Student: A glutamate on one helix of the target, a DUF4440 domain-containing protein from Flavobacteriaceae, lies among tyrosine, arginine, leucine and phenylalanine side chains from a 79-residue minibinder.

The target sequence is: MKKLIKILLPALVLTLFTSYSYSQRTDFSDRQAIIETTENFFIGDHTASIEHKKLSMHKKGAYRYIKRDGTYDEFIFDLDSAEADTRYKEEILSIEIYGKLALVRARLATNNGKAHYKLFTLHKADGKWKITTITWGSEIKL

The starting binder is: DDEDDEELLFLLSQNIYLRRLGDDLYFVLFEINIPEEYVPSLIRYLARFFDRRNFDVEYARVINVDNNRYLIIAIRRRQ

A model of the two together, with the target as the first chain:
Amino acid sequence: MKKLIKILLPALVLTLFTSYSYSQRTDFSDRQAIIETTENFFIGDHTASIEHKKLSMHKKGAYRYIKRDGTYDEFIFDLDSAEADTRYKEEILSIEIYGKLALVRARLATNNGKAHYKLFTLHKADGKWKITTITWGSEIKL
Amino acid sequence: DDEDDEELLFLLSQNIYLRRLGDDLYFVLFEINIPEEYVPSLIRYLARFFDRRNFDVEYARVINVDNNRYLIIAIRRRQ
Repeated sequence: MKKLIKILLPALVLTLFTSYSYSQRTDFSDRQAIIETTENFFIGDHTASIEHKKLSMHKKGAYRYIKRDGTYDEFIFDLDSAEADTRYKEEILSIEIYGKLALVRARLATNNGKAHYKLFTLHKADGKWKITTITWGSEIKL
Repeated sequence: DDEDDEELLFLLSQNIYLRRLGDDLYFVLFEINIPEEYVPSLIRYLARFFDRRNFDVEYARVINVDNNRYLIIAIRRRQ
């Protein structure tokens, strides 16, 4: 029992070490930094955290979307206030990296079988990834 | 137990993405390849590990990105 626990934990770490990371090391830090930035956005929404919003969102960025009535609207990021938004379970589906530009596709699902899909554009400047645009379409059935 | 915790932290530090995000806030991310049924136990273990070291876990979850599973944890040091 006691030796099994000591063996299982190092084995889990070795699994992390020996997986894909060995062949993918060249882009390891950008991918993880983009995950960090995107998850800070989700944490900011869940916890009403200005701190996490500032860690994730660029001060000149915006929400850009089509309203239900078909018209375009935009919301310049407000990094000085926060309200909790816990309506959604967020899931990052994919990350594409093009130098200092990245695209994150995420699904924001409700308990009643509907979801928004959001696209996040991120830019790397001064060694930091920030969200510059968040756009989405209408809620759809899953 | 303390010896196991130090060994775990050393081994995890070899393969962990860890960033200081603010004065007392840290972001921890690492890829996992364990059966999903063990994830709640791992999160509880790590929460106790951080609690003993005067950190609150503010956020913890498993995510899937491009068929890779990651555990993310946001922790804050208690004042």

What surrounds that glutamate?

Tutor: It is target Glu36, on a helix that also presents Arg31, Ile35, Glu39 and Ile43 to the binder's sheet. The site continues onto a target strand running from Glu90 to Ile95. All the structures and binding outcomes here are computed predictions, not measurements. We compare each mutant of the binder with the working design, the best one up to that point.

Student: What comes of changing alanine 74 to isoleucine? The alanine, on the fourth strand, only grazes target Ile43.

Tutor: This mutant is expected to be a stronger binder and becomes the working design. Ile74 rests against target Ile43, and the binder shifts, so that its Ile63 meets target Ile35 and its Asp66 hydrogen-bonds to the target strand's backbone. The gain may come from the longer reach, the repositioning, or both.

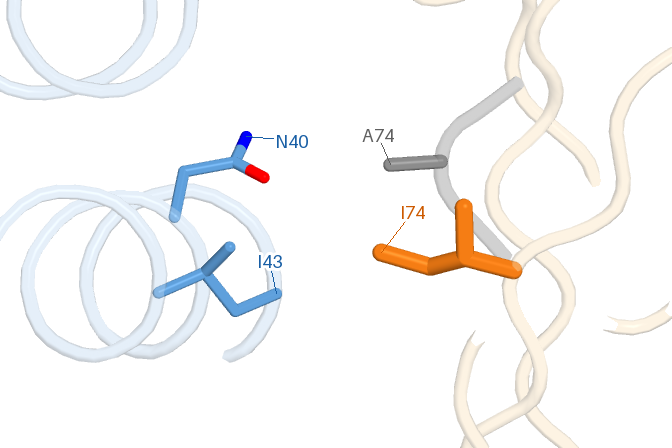
Binder alanine 74 to isoleucine near target Asn40 and Ile43, with the old side chain gray, the new one orange and target residues blue. Throughout, dashed lines are the polar contacts of just the one model drawn; some don't hold up in repeat predictions, and the text doesn't count them.

Student: Next come isoleucine 16 to glutamate, in a loop touching target Leu16, and isoleucine 63 to arginine, on the third strand against target Ile35.

Tutor: Predicted binding is about the same, so neither is kept. Glu16 forms a salt bridge with target Arg25, and Arg63 with target Glu39, but binder Tyr17 loses its hold on target Gln32 and Glu36. The gains and losses may cancel.

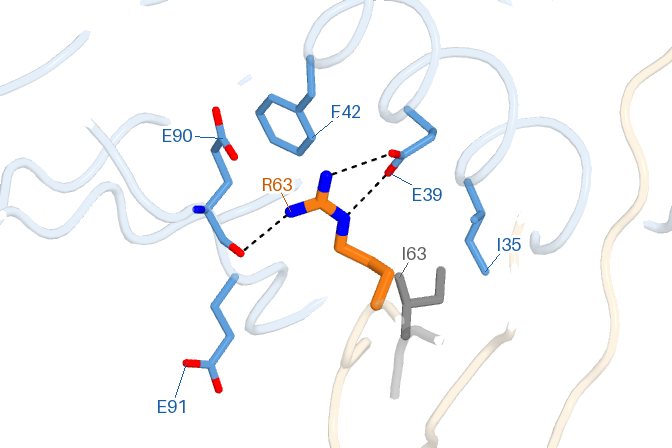
Binder isoleucine 63 to arginine, with target Ile35, Glu39, Phe42 and Glu90.

Student: What about phenylalanine 27 to tyrosine? That ring sits on the second strand, against target Glu36.

Tutor: A far weaker binder is expected, and the phenylalanine stays. Tyrosine touches the same glutamate, so the contacts do not explain the drop.

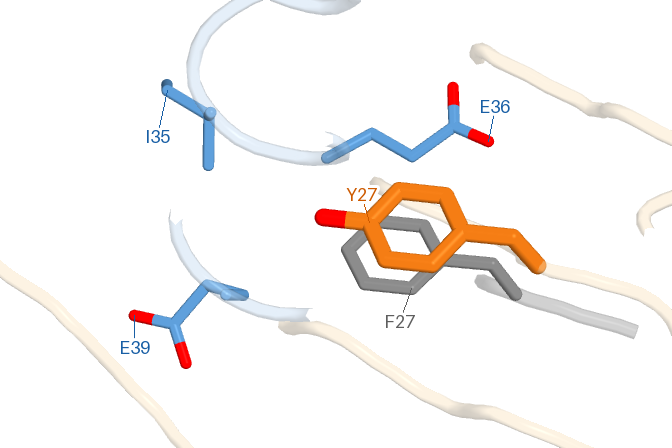
Binder phenylalanine 27 to tyrosine, with target Ile35, Glu36 and Glu39.

Student: Suppose we change arginine 19 to glutamate and tyrosine 70 to lysine. The arginine, on the first strand, forms a salt bridge with target Glu36. The tyrosine, on the fourth, hydrogen-bonds to target Arg31 and covers target Ile35.

Tutor: That pair is expected to make a weaker binder and is dropped. Glu19 puts a negative charge against target Glu36, while Lys70 only skims target Gln32 and Ile35. Charge repulsion and the missing ring are both plausible causes.

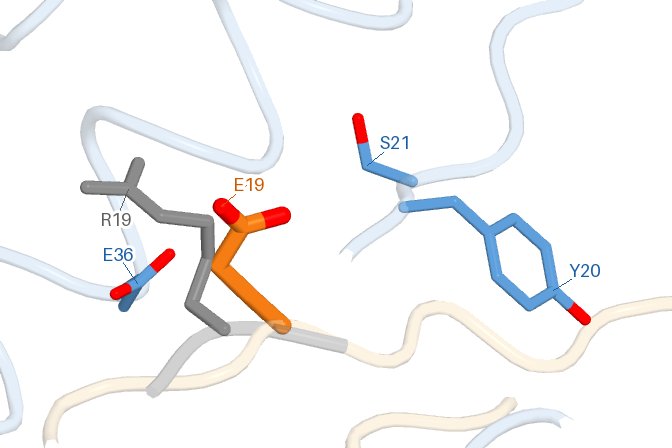
Binder arginine 19 to glutamate, with target Tyr20, Ser21 and Glu36.

Student: And asparagine 15 to serine, arginine 53 to isoleucine and arginine 61 to asparagine together?

Tutor: The first two, in a loop and the second helix, have no lasting contact. Arg61, on the third strand, pairs with target Glu39 and hydrogen-bonds to the backbone of target Glu90. The mutant is expected to be a weaker binder, so it is set aside. None of the new residues holds on to the target. Losing Arg61 is the likeliest cause, though it is not tested alone.

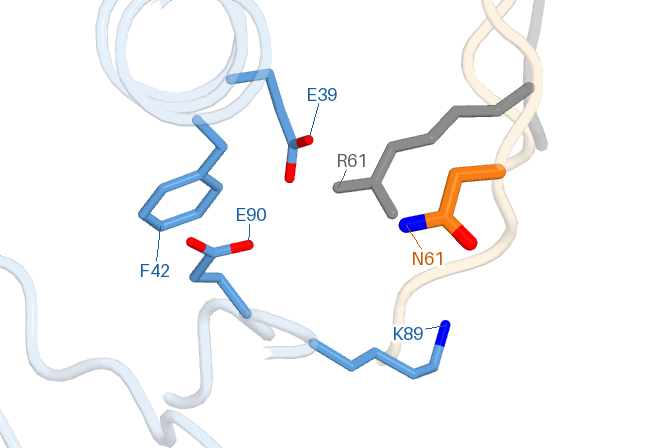
Binder arginine 61 to asparagine, with target Glu39, Phe42, Lys89 and Glu90.

Student: How about leucine 18 to proline, phenylalanine 50 to leucine and tyrosine 59 to leucine?

Tutor: Leu18, on the first strand, touches target Leu16, and Phe50, on the second helix, touches target Val13 and Phe17. Tyr59, on the third strand, hydrogen-bonds to target Glu39 and leans on target Ile43. We expect a far weaker binder and keep none of these. Leu59 retains the packing without the hydrogen bond, Leu50 hardly reaches the target, and Pro18 meets target Thr15. Proline lacks a backbone NH and may disrupt the sheet, but any of the three could contribute.

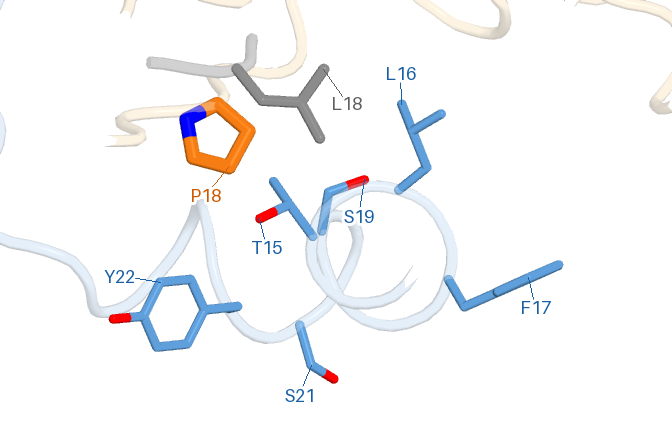
Binder leucine 18 to proline, with target Thr15, Leu16 and Phe17.

Student: Now take glutamate 7 to leucine, leucine 21 to glutamine and aspartate 66 to glutamate.

Tutor: Glu7, on the first helix, has no regular partner, and Leu21, on the first strand, lies against target Glu36 and Leu55. Asp66, in a loop, pairs with target Arg31 and bonds to the backbone of target Leu93 and Ile95. The result is expected to be a stronger binder, and all three enter the working design.

Gln21 hydrogen-bonds to target Glu36 and Asn40, so an amide may suit this polar patch better than leucine. Glu66 keeps the salt bridge, and its backbone bond moves from target Leu93 to Ile92. Leu7 still has no partner. As the pose shifts, binder Tyr59 moves its hydrogen bond to target His46, and binder Arg61 loses its links. No single replacement can take the credit.

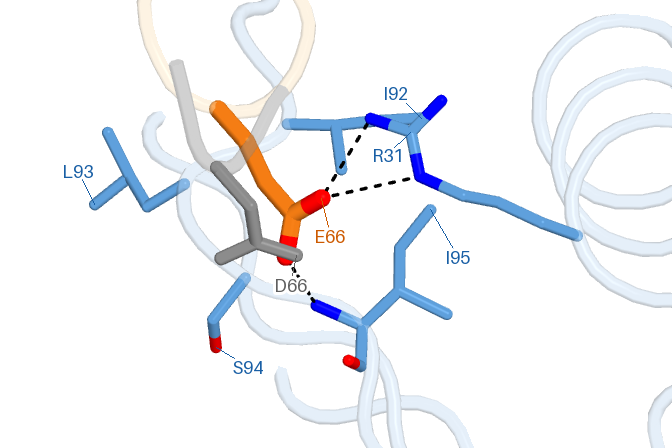
Binder aspartate 66 to glutamate, with target Arg31 and Ile92 through Ile95.

Student: On this background, what does phenylalanine 27 to tyrosine do? The ring still lies against target Glu36.

Tutor: It is expected to give a weaker binder and is not kept. The ring's partner is unchanged, and a contact between binder Leu9 and target Leu9 disappears. Perhaps the hydroxyl is poorly accommodated in these surroundings.

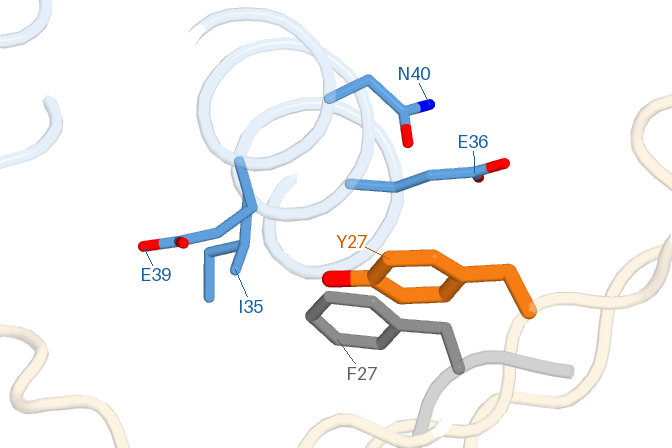
Binder phenylalanine 27 to tyrosine, with target Ile35, Glu36, Glu39 and Asn40.

Student: What of glutamate 6 to arginine, where the first helix touches target Met1?

Tutor: Expected binding hardly moves, and the working design stands. Arg6 finds no steady partner, and binder Leu9 leaves target Ile5 and Leu9, which suggests that these contacts near the target's N-terminus count for little.

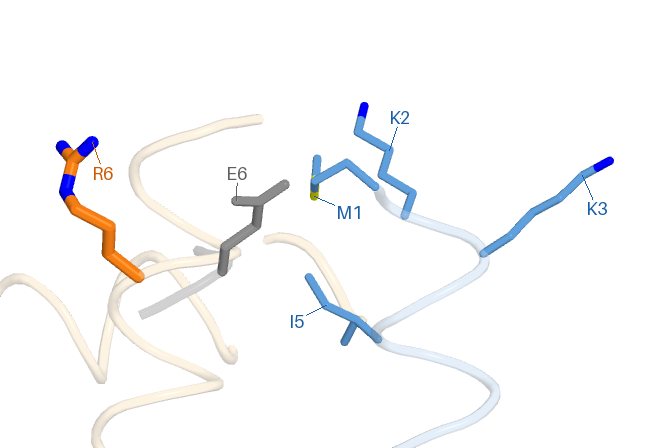
Binder glutamate 6 to arginine, with target Met1, Lys2, Lys3 and Ile5.

Student: Then there is arginine 19 to glutamine with isoleucine 72 to arginine. Arg19 pairs with target Glu36, and Ile72, on the fourth strand, rests on target Glu39.

Tutor: This is expected to be a far weaker binder, so both are discarded. Gln19 scarcely reaches target Glu36, while Arg72 takes over the salt bridge and bonds to target Asn40 in a shifted pose. Apparently a charge supplied from elsewhere is no substitute, or the long arginine fits badly at position 72.

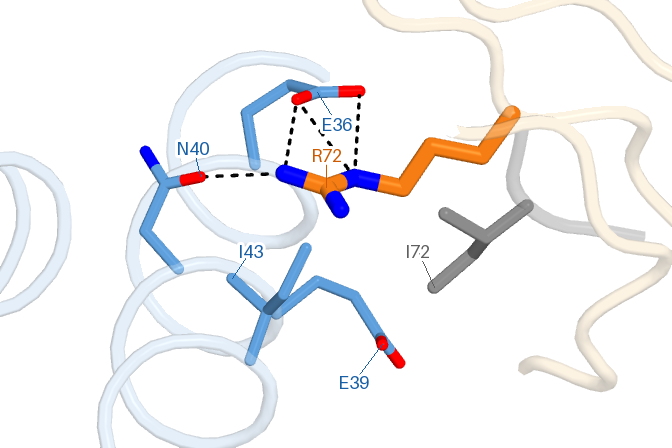
Binder isoleucine 72 to arginine, with target Glu36, Glu39, Asn40 and Ile43.

Student: What if phenylalanine 27 to tyrosine comes with leucine 29 to glutamine? These second-strand neighbors touch target Glu36 and Ile35, respectively.

Tutor: Together they are expected to make a stronger binder, and both are carried forward. Tyr27 now touches target Glu39 as well as Glu36, and Gln29 stays on target Ile35. The binder resettles, its Arg61 regaining target Glu39 and its Ile63 meeting target Phe42 and Ile92.

Tyrosine alone is unfavorable on this same background, so the glutamine makes the difference, perhaps by giving the hydroxyl a more polar neighborhood. Whether it would help without the tyrosine is unknown.

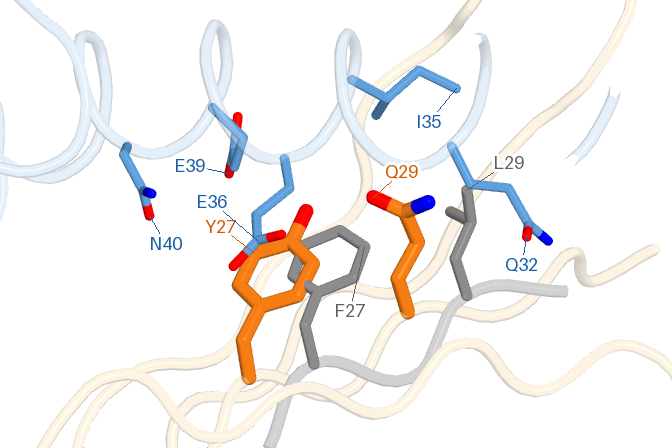
Binder phenylalanine 27 to tyrosine and leucine 29 to glutamine, with target Gln32, Ile35, Glu36 and Glu39.

Student: How does asparagine 64 to threonine fare? This third-strand residue touches target Glu91 and shares a backbone hydrogen bond with target Ile92.

Tutor: It is expected to bind about equally well and is not adopted. Threonine keeps both contacts, probably because a bond between backbones needs no particular side chain.

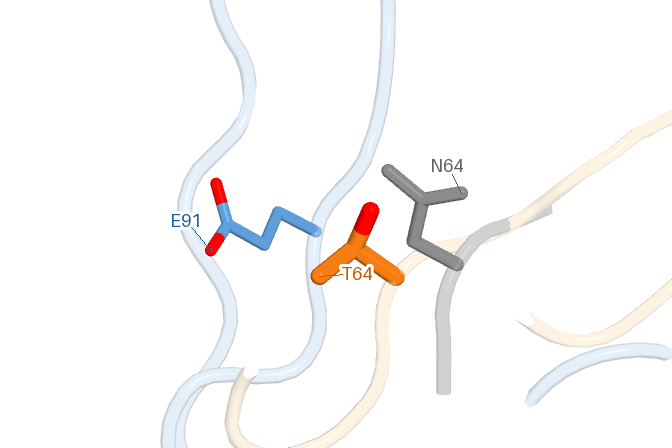
Binder asparagine 64 to threonine, with target Glu91.

Student: Along the fourth strand, consider asparagine 68 to glutamine, isoleucine 74 to methionine and arginine 76 to threonine. In that order, the old residues brush target Arg31, rest on target Ile43 and pair with target Glu51.

Tutor: The prediction is essentially level, leaving the working design as it is. Gln68 hydrogen-bonds to target Arg31 and Met74 spans target Ile43 and His52, while Thr76 loses the salt bridge. These effects may offset one another, or each may be small.

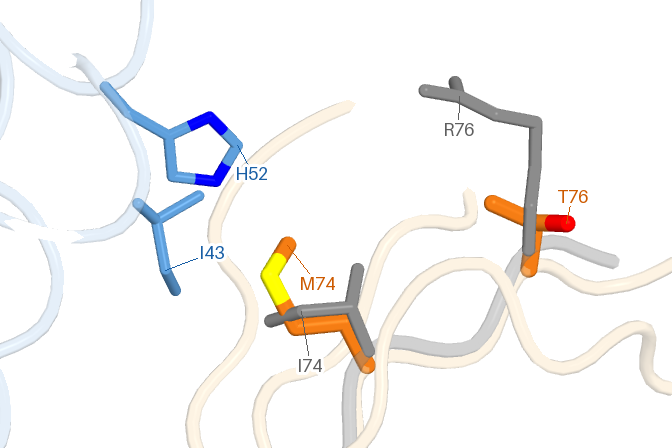
Binder isoleucine 74 to methionine and arginine 76 to threonine, with target Ile43 and His52 and the old binder laid onto the new pose.

Student: And tyrosine 27 to asparagine, where the ring lies across target Glu36 and Glu39?

Tutor: The expectation is a weaker binder, so tyrosine remains. Asn27 reaches only target Glu36, and binder Gln21 loses hydrogen bonds to target Glu36 and His52. The ring's bulk may support the nearby contacts in a way that a small polar group cannot.

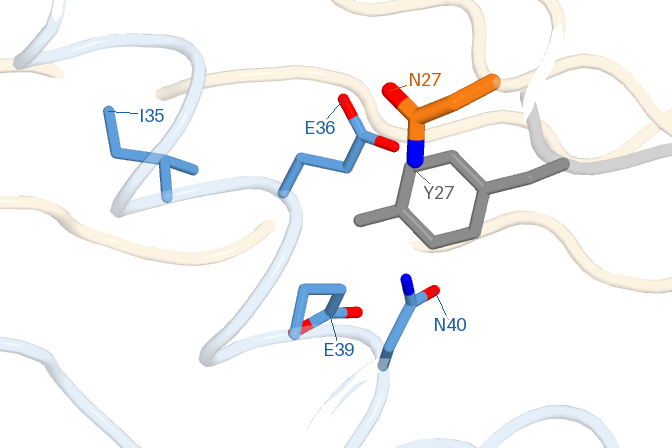
Binder tyrosine 27 to asparagine, with target Ile35, Glu36, Glu39 and Asn40.

Student: What about arginine 20 to glutamine with asparagine 68 to glutamate? The first-strand arginine has no steady contact, and the asparagine just brushes target Arg31.

Tutor: Neither a stronger nor a weaker binder is expected, and the pair is left out. Gln20 stays free. Glu68 forms a salt bridge with target Arg31, but binder Tyr70 moves its hydrogen bond from that arginine to target Gln32, so this may simply be a trade.

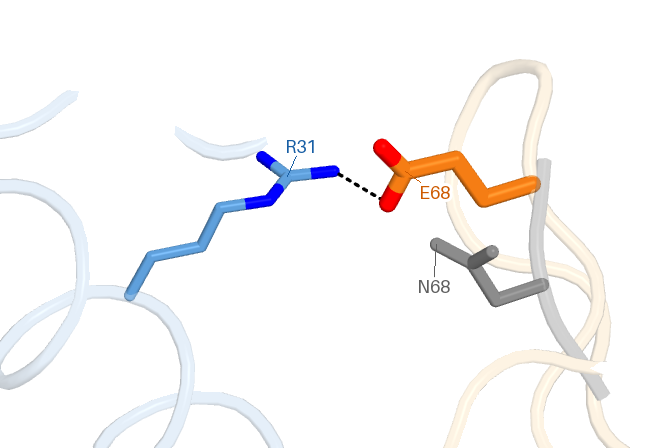
Binder asparagine 68 to glutamate, with target Arg31.

Student: Next are phenylalanine 10 to valine, arginine 19 to lysine and tyrosine 59 to phenylalanine.

Tutor: Phe10, on the first helix, has no lasting contact, and Arg19 pairs with target Glu36. Tyr59 lies on target Ile43, His46 and Thr47, hydrogen-bonding to the histidine. Predicted strength is much the same, so nothing is carried forward. Val10 remains free, Lys19 touches target Glu36 without a salt bridge, and Phe59 keeps the ring's packing. A nearby positive charge at 19 and a ring at 59 may be enough.

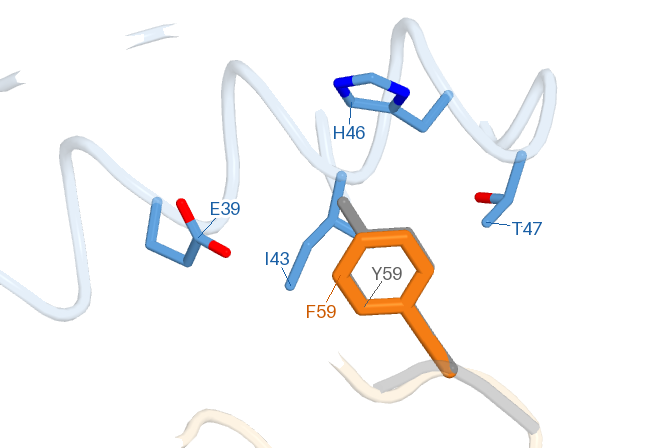
Binder tyrosine 59 to phenylalanine, with target Glu39, Ile43, His46 and Thr47 and the old binder laid onto the new pose.

Student: What happens with isoleucine 74 to aspartate, at the contact with target Ile43?

Tutor: It is expected to be a comparable binder, and isoleucine stays. Asp74 exchanges the packing for a hydrogen bond to target His52. So this position need not be hydrophobic, and reaching the target in either way may suffice.

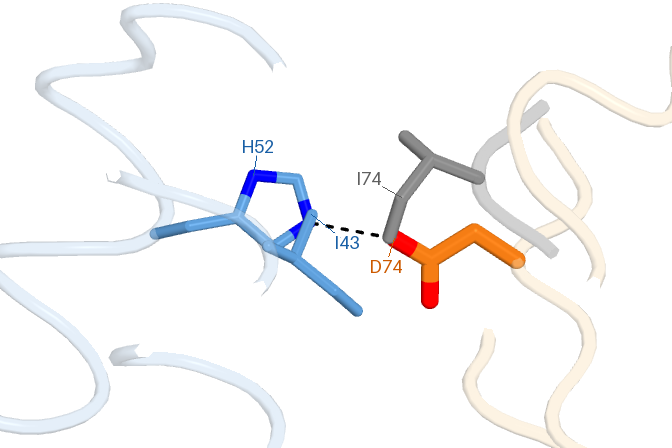
Binder isoleucine 74 to aspartate, with target Ile43 and His52.

Student: And phenylalanine 10 to isoleucine, where the ring has no regular target partner?

Tutor: No real change in binding is expected, and it is not kept. Ile10 has no partner either, which is probably why.

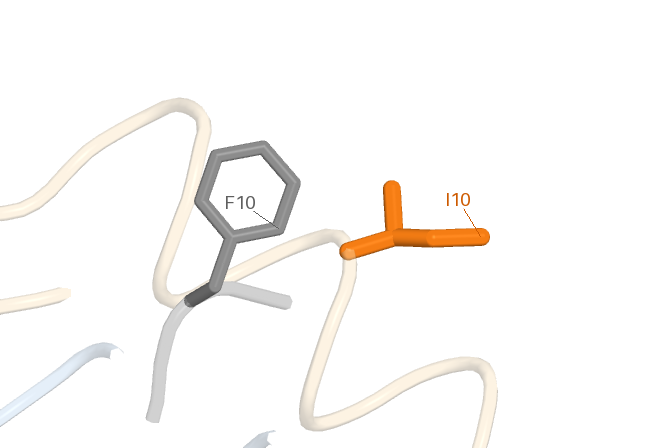
Binder phenylalanine 10 to isoleucine, with the old binder laid onto the new pose and no target residue close enough to draw.

Student: Which design comes out best overall?

Tutor: The one combining glutamate 7 to leucine, leucine 21 to glutamine, phenylalanine 27 to tyrosine, leucine 29 to glutamine, aspartate 66 to glutamate and alanine 74 to isoleucine. It is expected to be a far stronger binder than the start, and its interface is predicted with confidence.

Its sequence is: DDEDDELLLFLLSQNIYLRRQGDDLYYVQFEINIPEEYVPSLIRYLARFFDRRNFDVEYARVINVENNRYLIIIIRRRQ

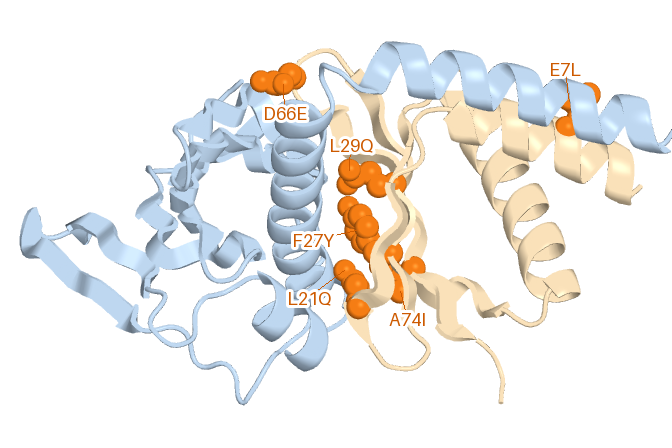
The whole final complex, with the target pale blue, the binder pale orange and the side chains that differ from the start as orange spheres.

Student: So what does this target want from a binder?

Tutor: The predictions favor a sheet that surrounds the target's acidic helix face with hydrogen-bond donors and positive charge. Binder Tyr17, Gln21 and a basic residue at 19 meet target Glu36, while binder Arg61 pairs with target Glu39 and Glu90. They also favor rings at binder positions 27 and 59, with tyrosine at 27 preferred only alongside Gln29.

Binder Ile63, Val65 and Tyr70 cover the hydrophobic patch of target Ile35, Phe42 and Ile92, and binder Ile72 lies on target Glu39. Binder positions 64 and 66 bond to the target strand's backbone, with an acid at 66 facing target Arg31. Binder position 74 seems to want more reach than alanine but accepts varied chemistry.

The predictions disfavor a small polar residue at binder position 27. Judging from combined replacements only, they also disfavor removing the positive charge at 19 or 61, losing the ring at 59 or 70, and placing arginine at 72 or proline in the first strand. An added salt bridge is no assurance of a predicted gain, particularly when existing contacts are lost along the way.